# Minibinder substitutions against AlkB

The target is the alpha-ketoglutarate-dependent dioxygenase AlkB from Bradyrhizobium.

Target sequence: MASFGYRYDYGSRRLECAEPIPPWLNGIVAAIQSFGGASTEIGQILCTEYDRGVGIGWHRDKPHFDRIFGLSLGSACKFRFRCRTENGWERFTLDAAPRSLYLMAGDARQIWEHSIPPVEAPRYSITFRTMVETVRGAKASR

Starting minibinder: MKVVKTKMETLPDGRRRYTVEFDDGSRLSVTVRDKNGKPSKKVKSIFEERKGPVFELLAALKLLDNEKATLYILEDGILEEITYEPKEN

All structures and outcomes here are model predictions, and experiments might show otherwise.

## Step 1: I73Q/D76Y

I73Q/D76Y ranks far worse than the start. Binder Ile73, on strand 4, originally lies against target Phe35 and Leu103, and binder Asp76 sits in the following loop near target Asp107. The variant cannot be placed reliably, so contacts cannot apportion the damage.

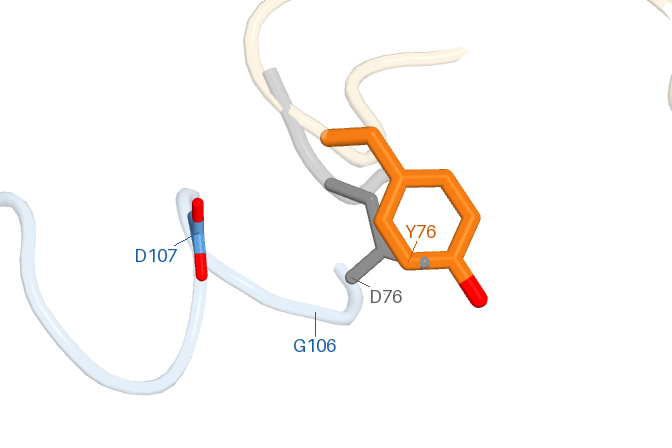
D76Y beside target Gly106 and Asp107, with the old side chain gray, the new orange and target residues blue. Dashes in these pictures mark polar contacts in a single prediction; the text counts only contacts that most of the models share.

## Step 2: Y72F

Y72F is predicted to bind more tightly and becomes the running best. This strand 4 residue keeps its backbone pairing with target Leu101 and Leu103 and its packing against Leu94 and Tyr102. It gives up Ala96, Ser100 and a hydrogen bond to the Asp95 backbone, which perhaps never repays the cost of desolvating the hydroxyl.

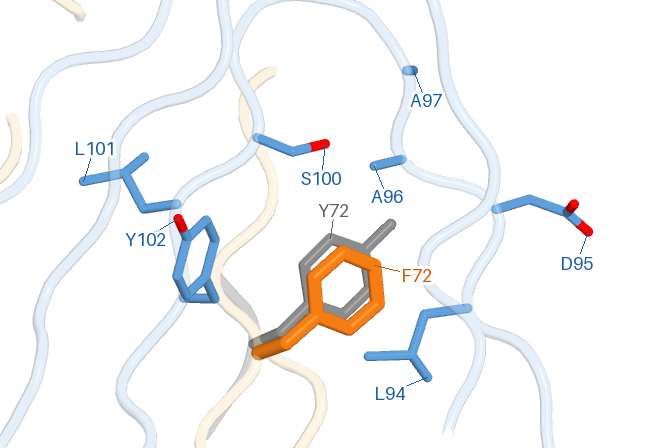
Y72F among target Leu94, Asp95 and Tyr102.

## Step 3: E75D/D76L

The calculation strongly disfavors E75D/D76L. Binder residue 75 still touches target Ala105, and the new leucine meets target Gly106. Despite gains elsewhere, strand 4 loses contacts with target Phe35, Phe92 and Leu103, suggesting that it sits less snugly.

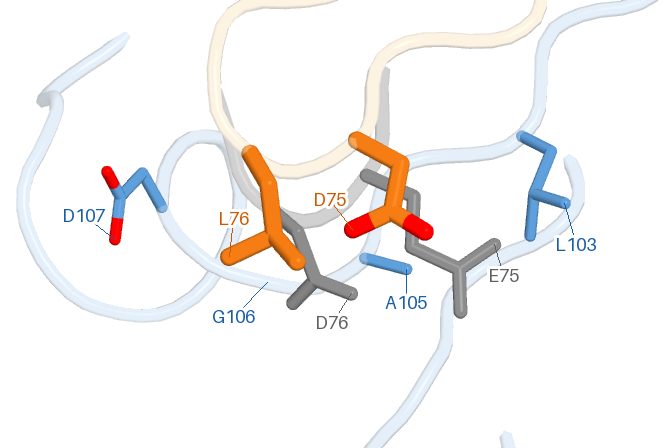
E75D/D76L near target Ala105, Gly106 and Asp107.

## Step 4: F72R/G77N

With F72R/G77N, the modelled interface deteriorates sharply. The arginine retains the phenylalanine's contacts and adds hydrogen bonds to target Asp95 and Ser100, while the asparagine bonds to target Trp112. These gains do not explain the result; holding a charge against target Leu94 may outweigh them.

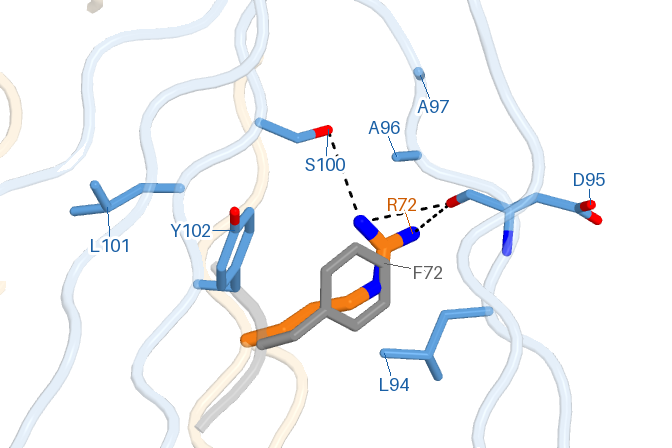
F72R among target Leu94, Asp95, Ser100 and Tyr102.

## Step 5: L74Y

L74Y is predicted to be harmful. Binder Leu74, on strand 4, nestles among target Phe81, Phe92 and Leu94. Tyrosine leaves Leu94, reaches Ala108 and hydrogen-bonds to Trp112, but the smaller, wholly nonpolar leucine apparently fits better.

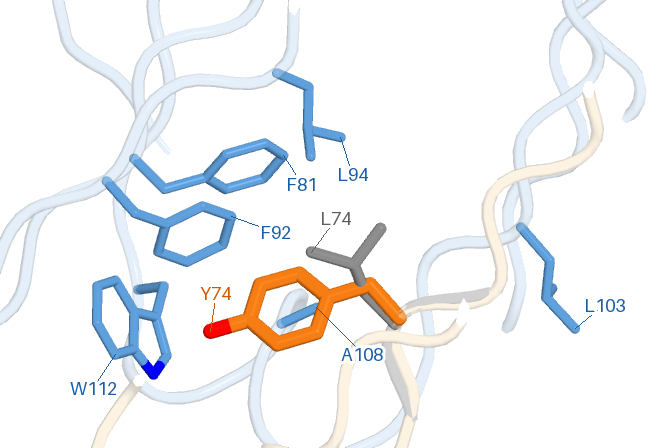
L74Y among target Phe81, Phe92 and Trp112.

## Step 6: L63N/D76R

L63N/D76R is predicted to bind much more weakly. Binder Leu63, in a loop, rests against target Arg99 and Leu101; asparagine holds neither, and binder Thr70 loses its backbone pairing with Arg99. That end of the interface probably loosens, although binder Arg76, which only grazes the target, may contribute.

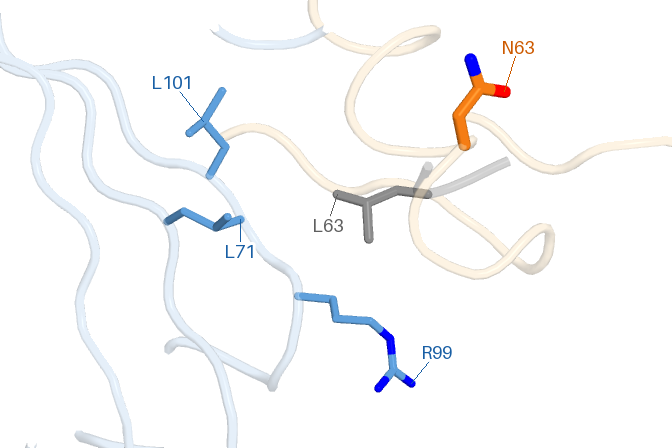
L63N near target Leu71, Arg99 and Leu101.

## Step 7: F72K/D76N

F72K/D76N ranks far worse than the running best. Lysine preserves the backbone pairing and the contact with target Leu94 but loses Tyr102, while binder residue 76 remains peripheral. Trading an aromatic face for a charge is a plausible cause, though not isolated here.

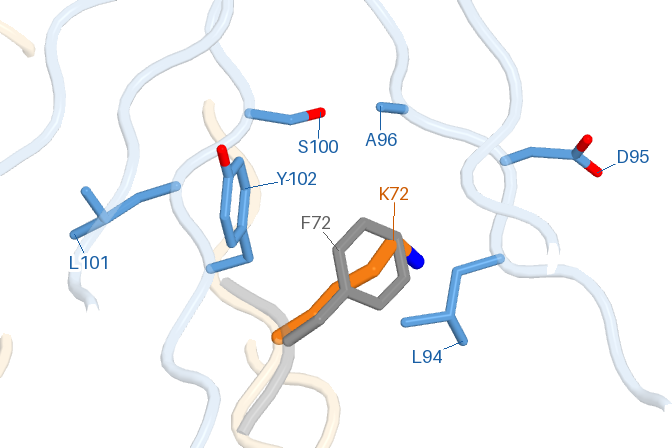
F72K beside target Leu94 and Tyr102.

## Step 8: K51L/F72Y

The calculation disfavors K51L/F72Y. Binder residue 51, on helix 1, has no persistent target contact in either form. The restored tyrosine recovers its old contacts, including the bond to target Asp95, and the outcome agrees with step 2.

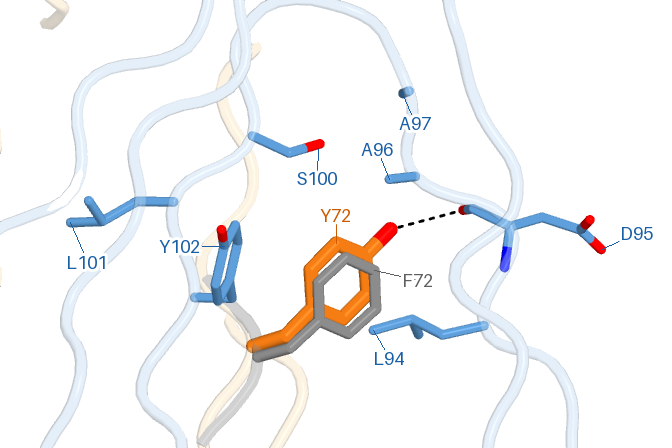
F72Y among target Asp95, Ala96 and Tyr102.

## Step 9: L63A/F72M

Weaker binding is predicted for L63A/F72M. Alanine abandons target Arg99 and Leu101, whereas methionine keeps the phenylalanine's partners and adds target Ala96. Either the lost loop packing or the more flexible side chain at 72 could be responsible.

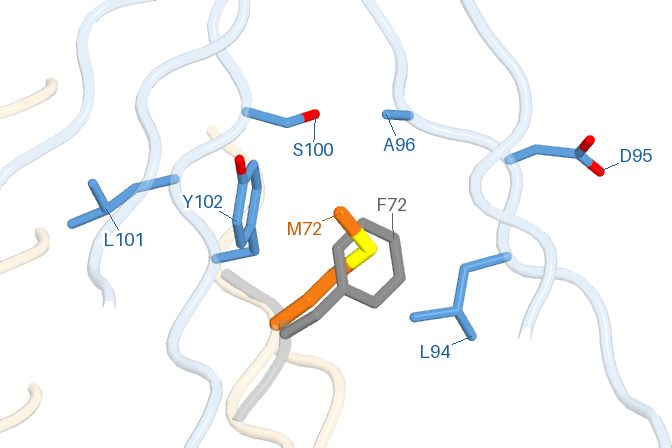
F72M beside target Leu94, Ala96 and Tyr102.

## Step 10: L61F/A69S

With L61F/A69S, the modelled interface improves, and both join Y72F in the running best. Binder Leu61, on helix 1, touches target Ile28 and Leu101; phenylalanine also reaches target Ile32, Leu71 and Phe128. Binder residue 69 merely brushes target Arg99 either way. Fuller occupation of a hydrophobic hollow seems the likelier explanation, though neither substitution is tested alone.

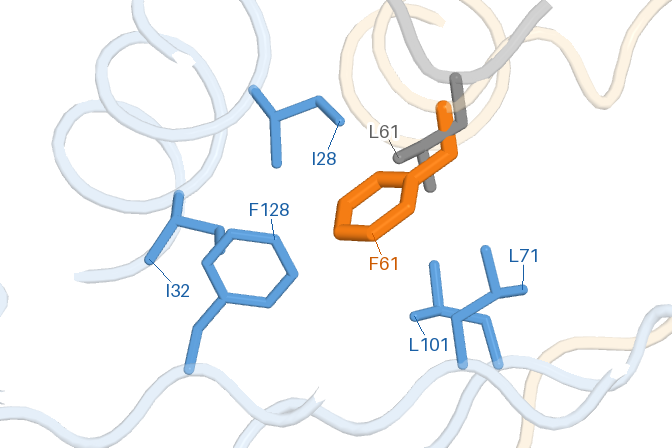
L61F among target Ile28, Ile32, Leu71, Leu101 and Phe128.

## Step 11: K35Y/P53K

K35Y/P53K is predicted to be helpful, and both are carried forward. Binder Lys35, in a loop, has no lasting partner, but tyrosine lies against target Phe92, Asp107 and Trp112 and hydrogen-bonds to Asp107. Binder residues 76 and 77 gain backbone hydrogen bonds to that aspartate, while residue 53 stays against target Phe35. The added aromatic patch may account for the pair's advantage.

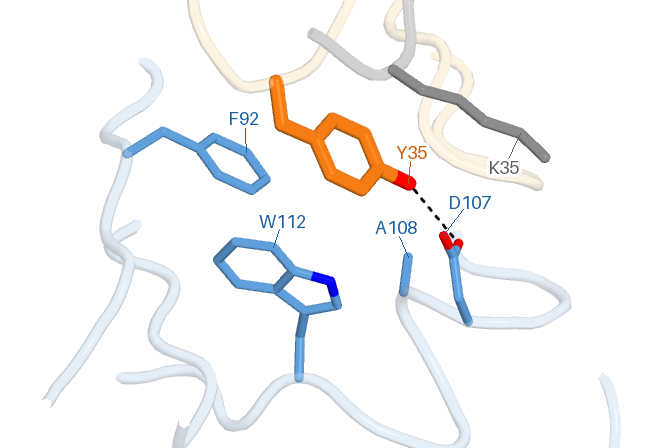
K35Y near target Phe92, Asp107 and Trp112, with the old binder superposed on the new pose.

## Step 12: S69L

S69L ranks worse. The leucine, on strand 4, packs against target Arg99, which serine only skims. However, binder Leu63 loses target Leu71 and Leu101, and binder Leu57 loses target Phe69, so the extra bulk may displace more valuable packing.

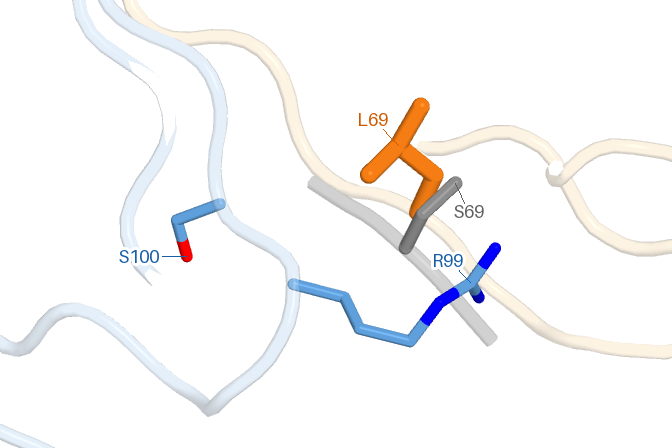
S69L beside target Arg99 and Ser100.

## Step 13: N36H/K53Y

N36H/K53Y is predicted to be harmless, ranking about level, and is not kept. The loop histidine packs against and hydrogen-bonds to target Glu90, which asparagine scarcely reaches. Tyrosine covers target Phe35 as lysine and proline do, suggesting that binder position 53 is tolerant.

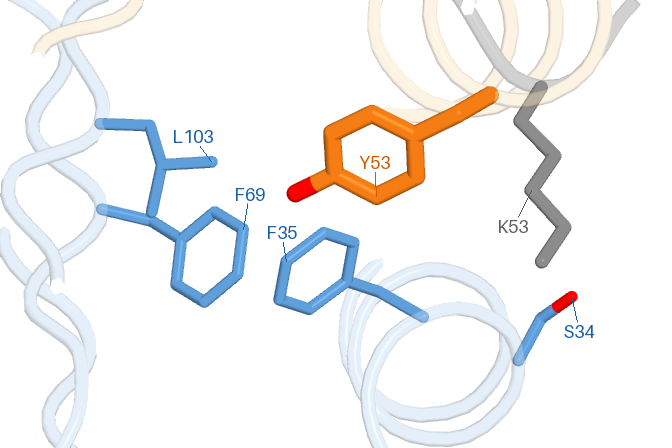
K53Y near target Ser34 and Phe35.

## Step 14: K68E/L74A

The modelled interface deteriorates with K68E/L74A. Binder residue 68 keeps its backbone hydrogen bond to target Arg99 despite the charge reversal. Alanine preserves the strand pairing but cannot reach target Phe81, Phe92 or Leu94, probably leaving their pocket underfilled.

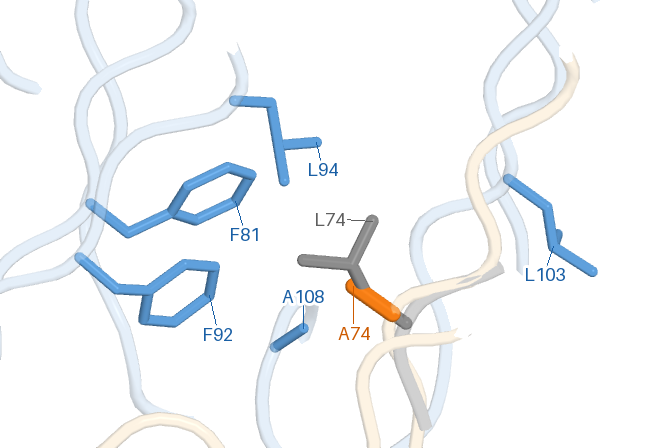
L74A facing target Phe81, Phe92 and Leu94.

## Step 15: L57R/K62R

Much weaker binding is predicted for L57R/K62R. Binder Leu57, on helix 1, contacts target Ala31, Ile32, Phe35, Phe69 and Leu101; arginine only brushes Phe35, and binder Phe61 also loses packing. Residue 62 loses a marginal contact with target Arg99. Most likely, the nonpolar surface cannot accommodate a charge at 57.

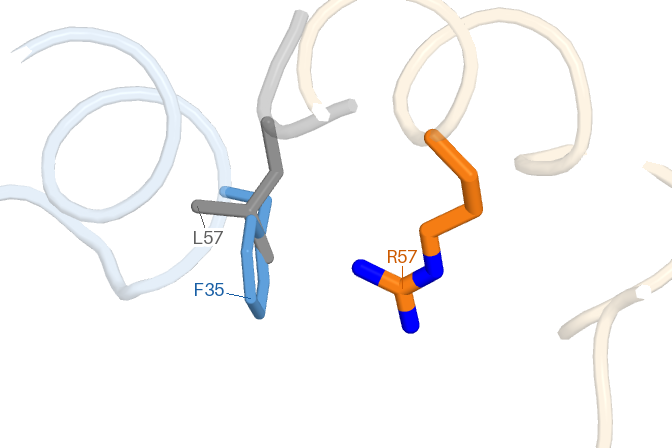
L57R near target Phe35, with the old binder superposed on the new pose.

## Step 16: G77N

G77N ranks about the same, and the running best stands. Both glycine and asparagine make a backbone hydrogen bond to target Asp107. This neutrality, albeit in a later background, points toward F72R as the liability in step 4.

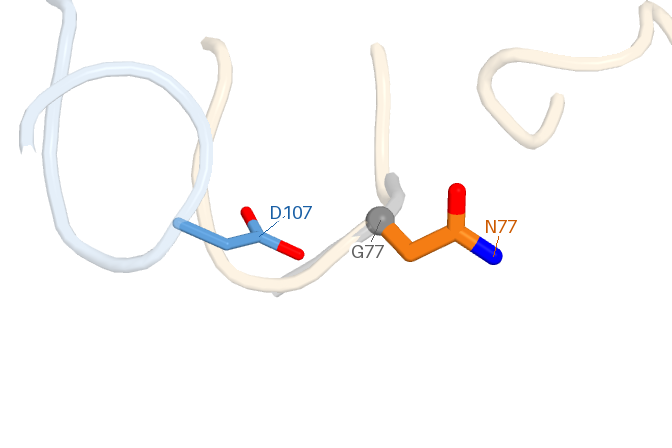
G77N beside target Asp107.

## Step 17: Y35E/L74K

Y35E/L74K is strongly disfavored by the calculation. Glutamate forfeits the tyrosine's packing and hydrogen bond and brings a like charge near target Asp107. Lysine keeps target Phe81 but exchanges Phe92 and Leu94 for Ala108 and Trp112. Both charges look poorly suited to their surroundings.

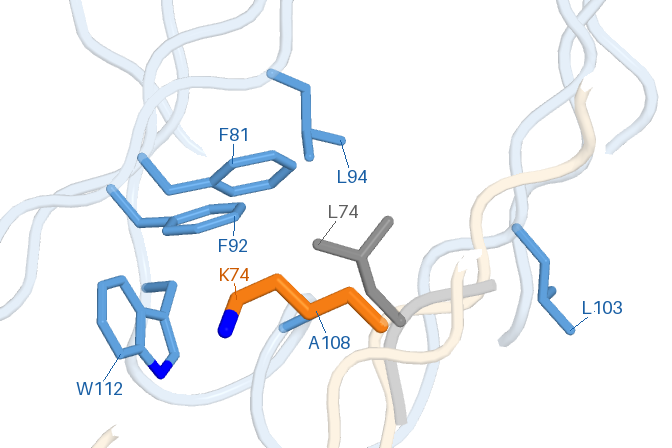
L74K among target Phe81, Phe92, Ala108 and Trp112.

## Step 18: L74E/D76N

L74E/D76N is predicted to be very harmful. Glutamate retains only the backbone pairing, losing the leucine's hydrophobic contacts. Asparagine removes a like charge beside target Asp107, but binder residues 76 and 35 both lose their hydrogen bonds to it. A carboxylate facing the nonpolar pocket is probably costly.

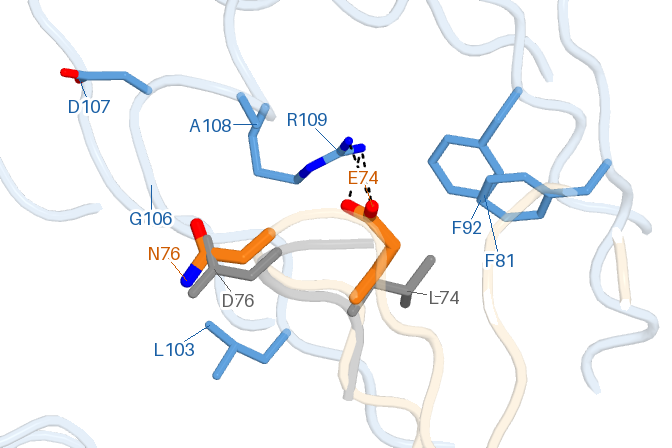
L74E/D76N near target Phe81, Phe92 and Asp107.

## The final design and what the target wants

The overall best comes from step 11, carries K35Y/P53K/L61F/A69S/Y72F and ranks far better than the start, with a confidently predicted interface.

Final sequence: MKVVKTKMETLPDGRRRYTVEFDDGSRLSVTVRDYNGKPSKKVKSIFEERKGKVFELLAAFKLLDNEKSTLFILEDGILEEITYEPKEN

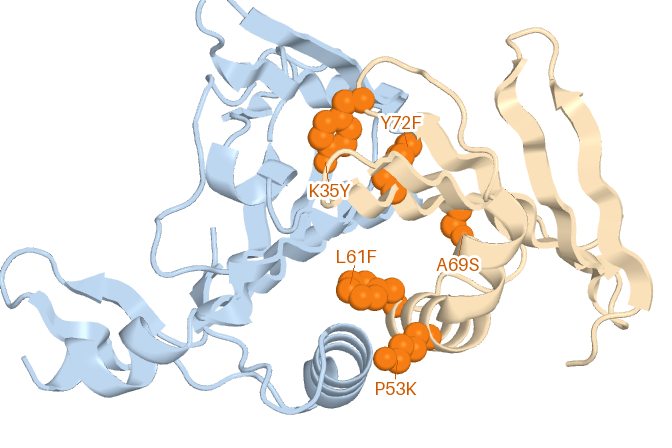
The final complex, with the target pale blue, the binder pale orange and side chains changed from the start as orange spheres.

The predictions favor a binder strand whose residues 70, 72 and 74 pair with the target backbone from Arg99 to Ala105. That pairing survives in many poorer variants, so side chains matter too: phenylalanine is preferred at 72, against target Leu94 and Tyr102, and leucine at 74, against target Phe81 and Phe92.

Around this strand, the favored design places Leu57, Phe61 and Leu63 on the hydrophobic surface surrounding target Leu101, and forms salt bridges from Asp65 and Glu67 to target Arg99. Binder Tyr35 offers a ring to target Phe92 and Trp112 and a hydrogen bond to Asp107. Binder positions 36, 53 and 77 appear more permissive.

Although much of the evidence comes from paired substitutions, the predictions argue against charges at binder positions 57, 72 and 74, an acid at 35, and smaller side chains at 63 or 74. They also disfavor leucine at 69 and tyrosine at 72 or 74. Asp76 is prudent to keep, since every pair replacing it ranks far worse. Overall, well-fitted nonpolar packing fares better than extra hydrogen bonds alone.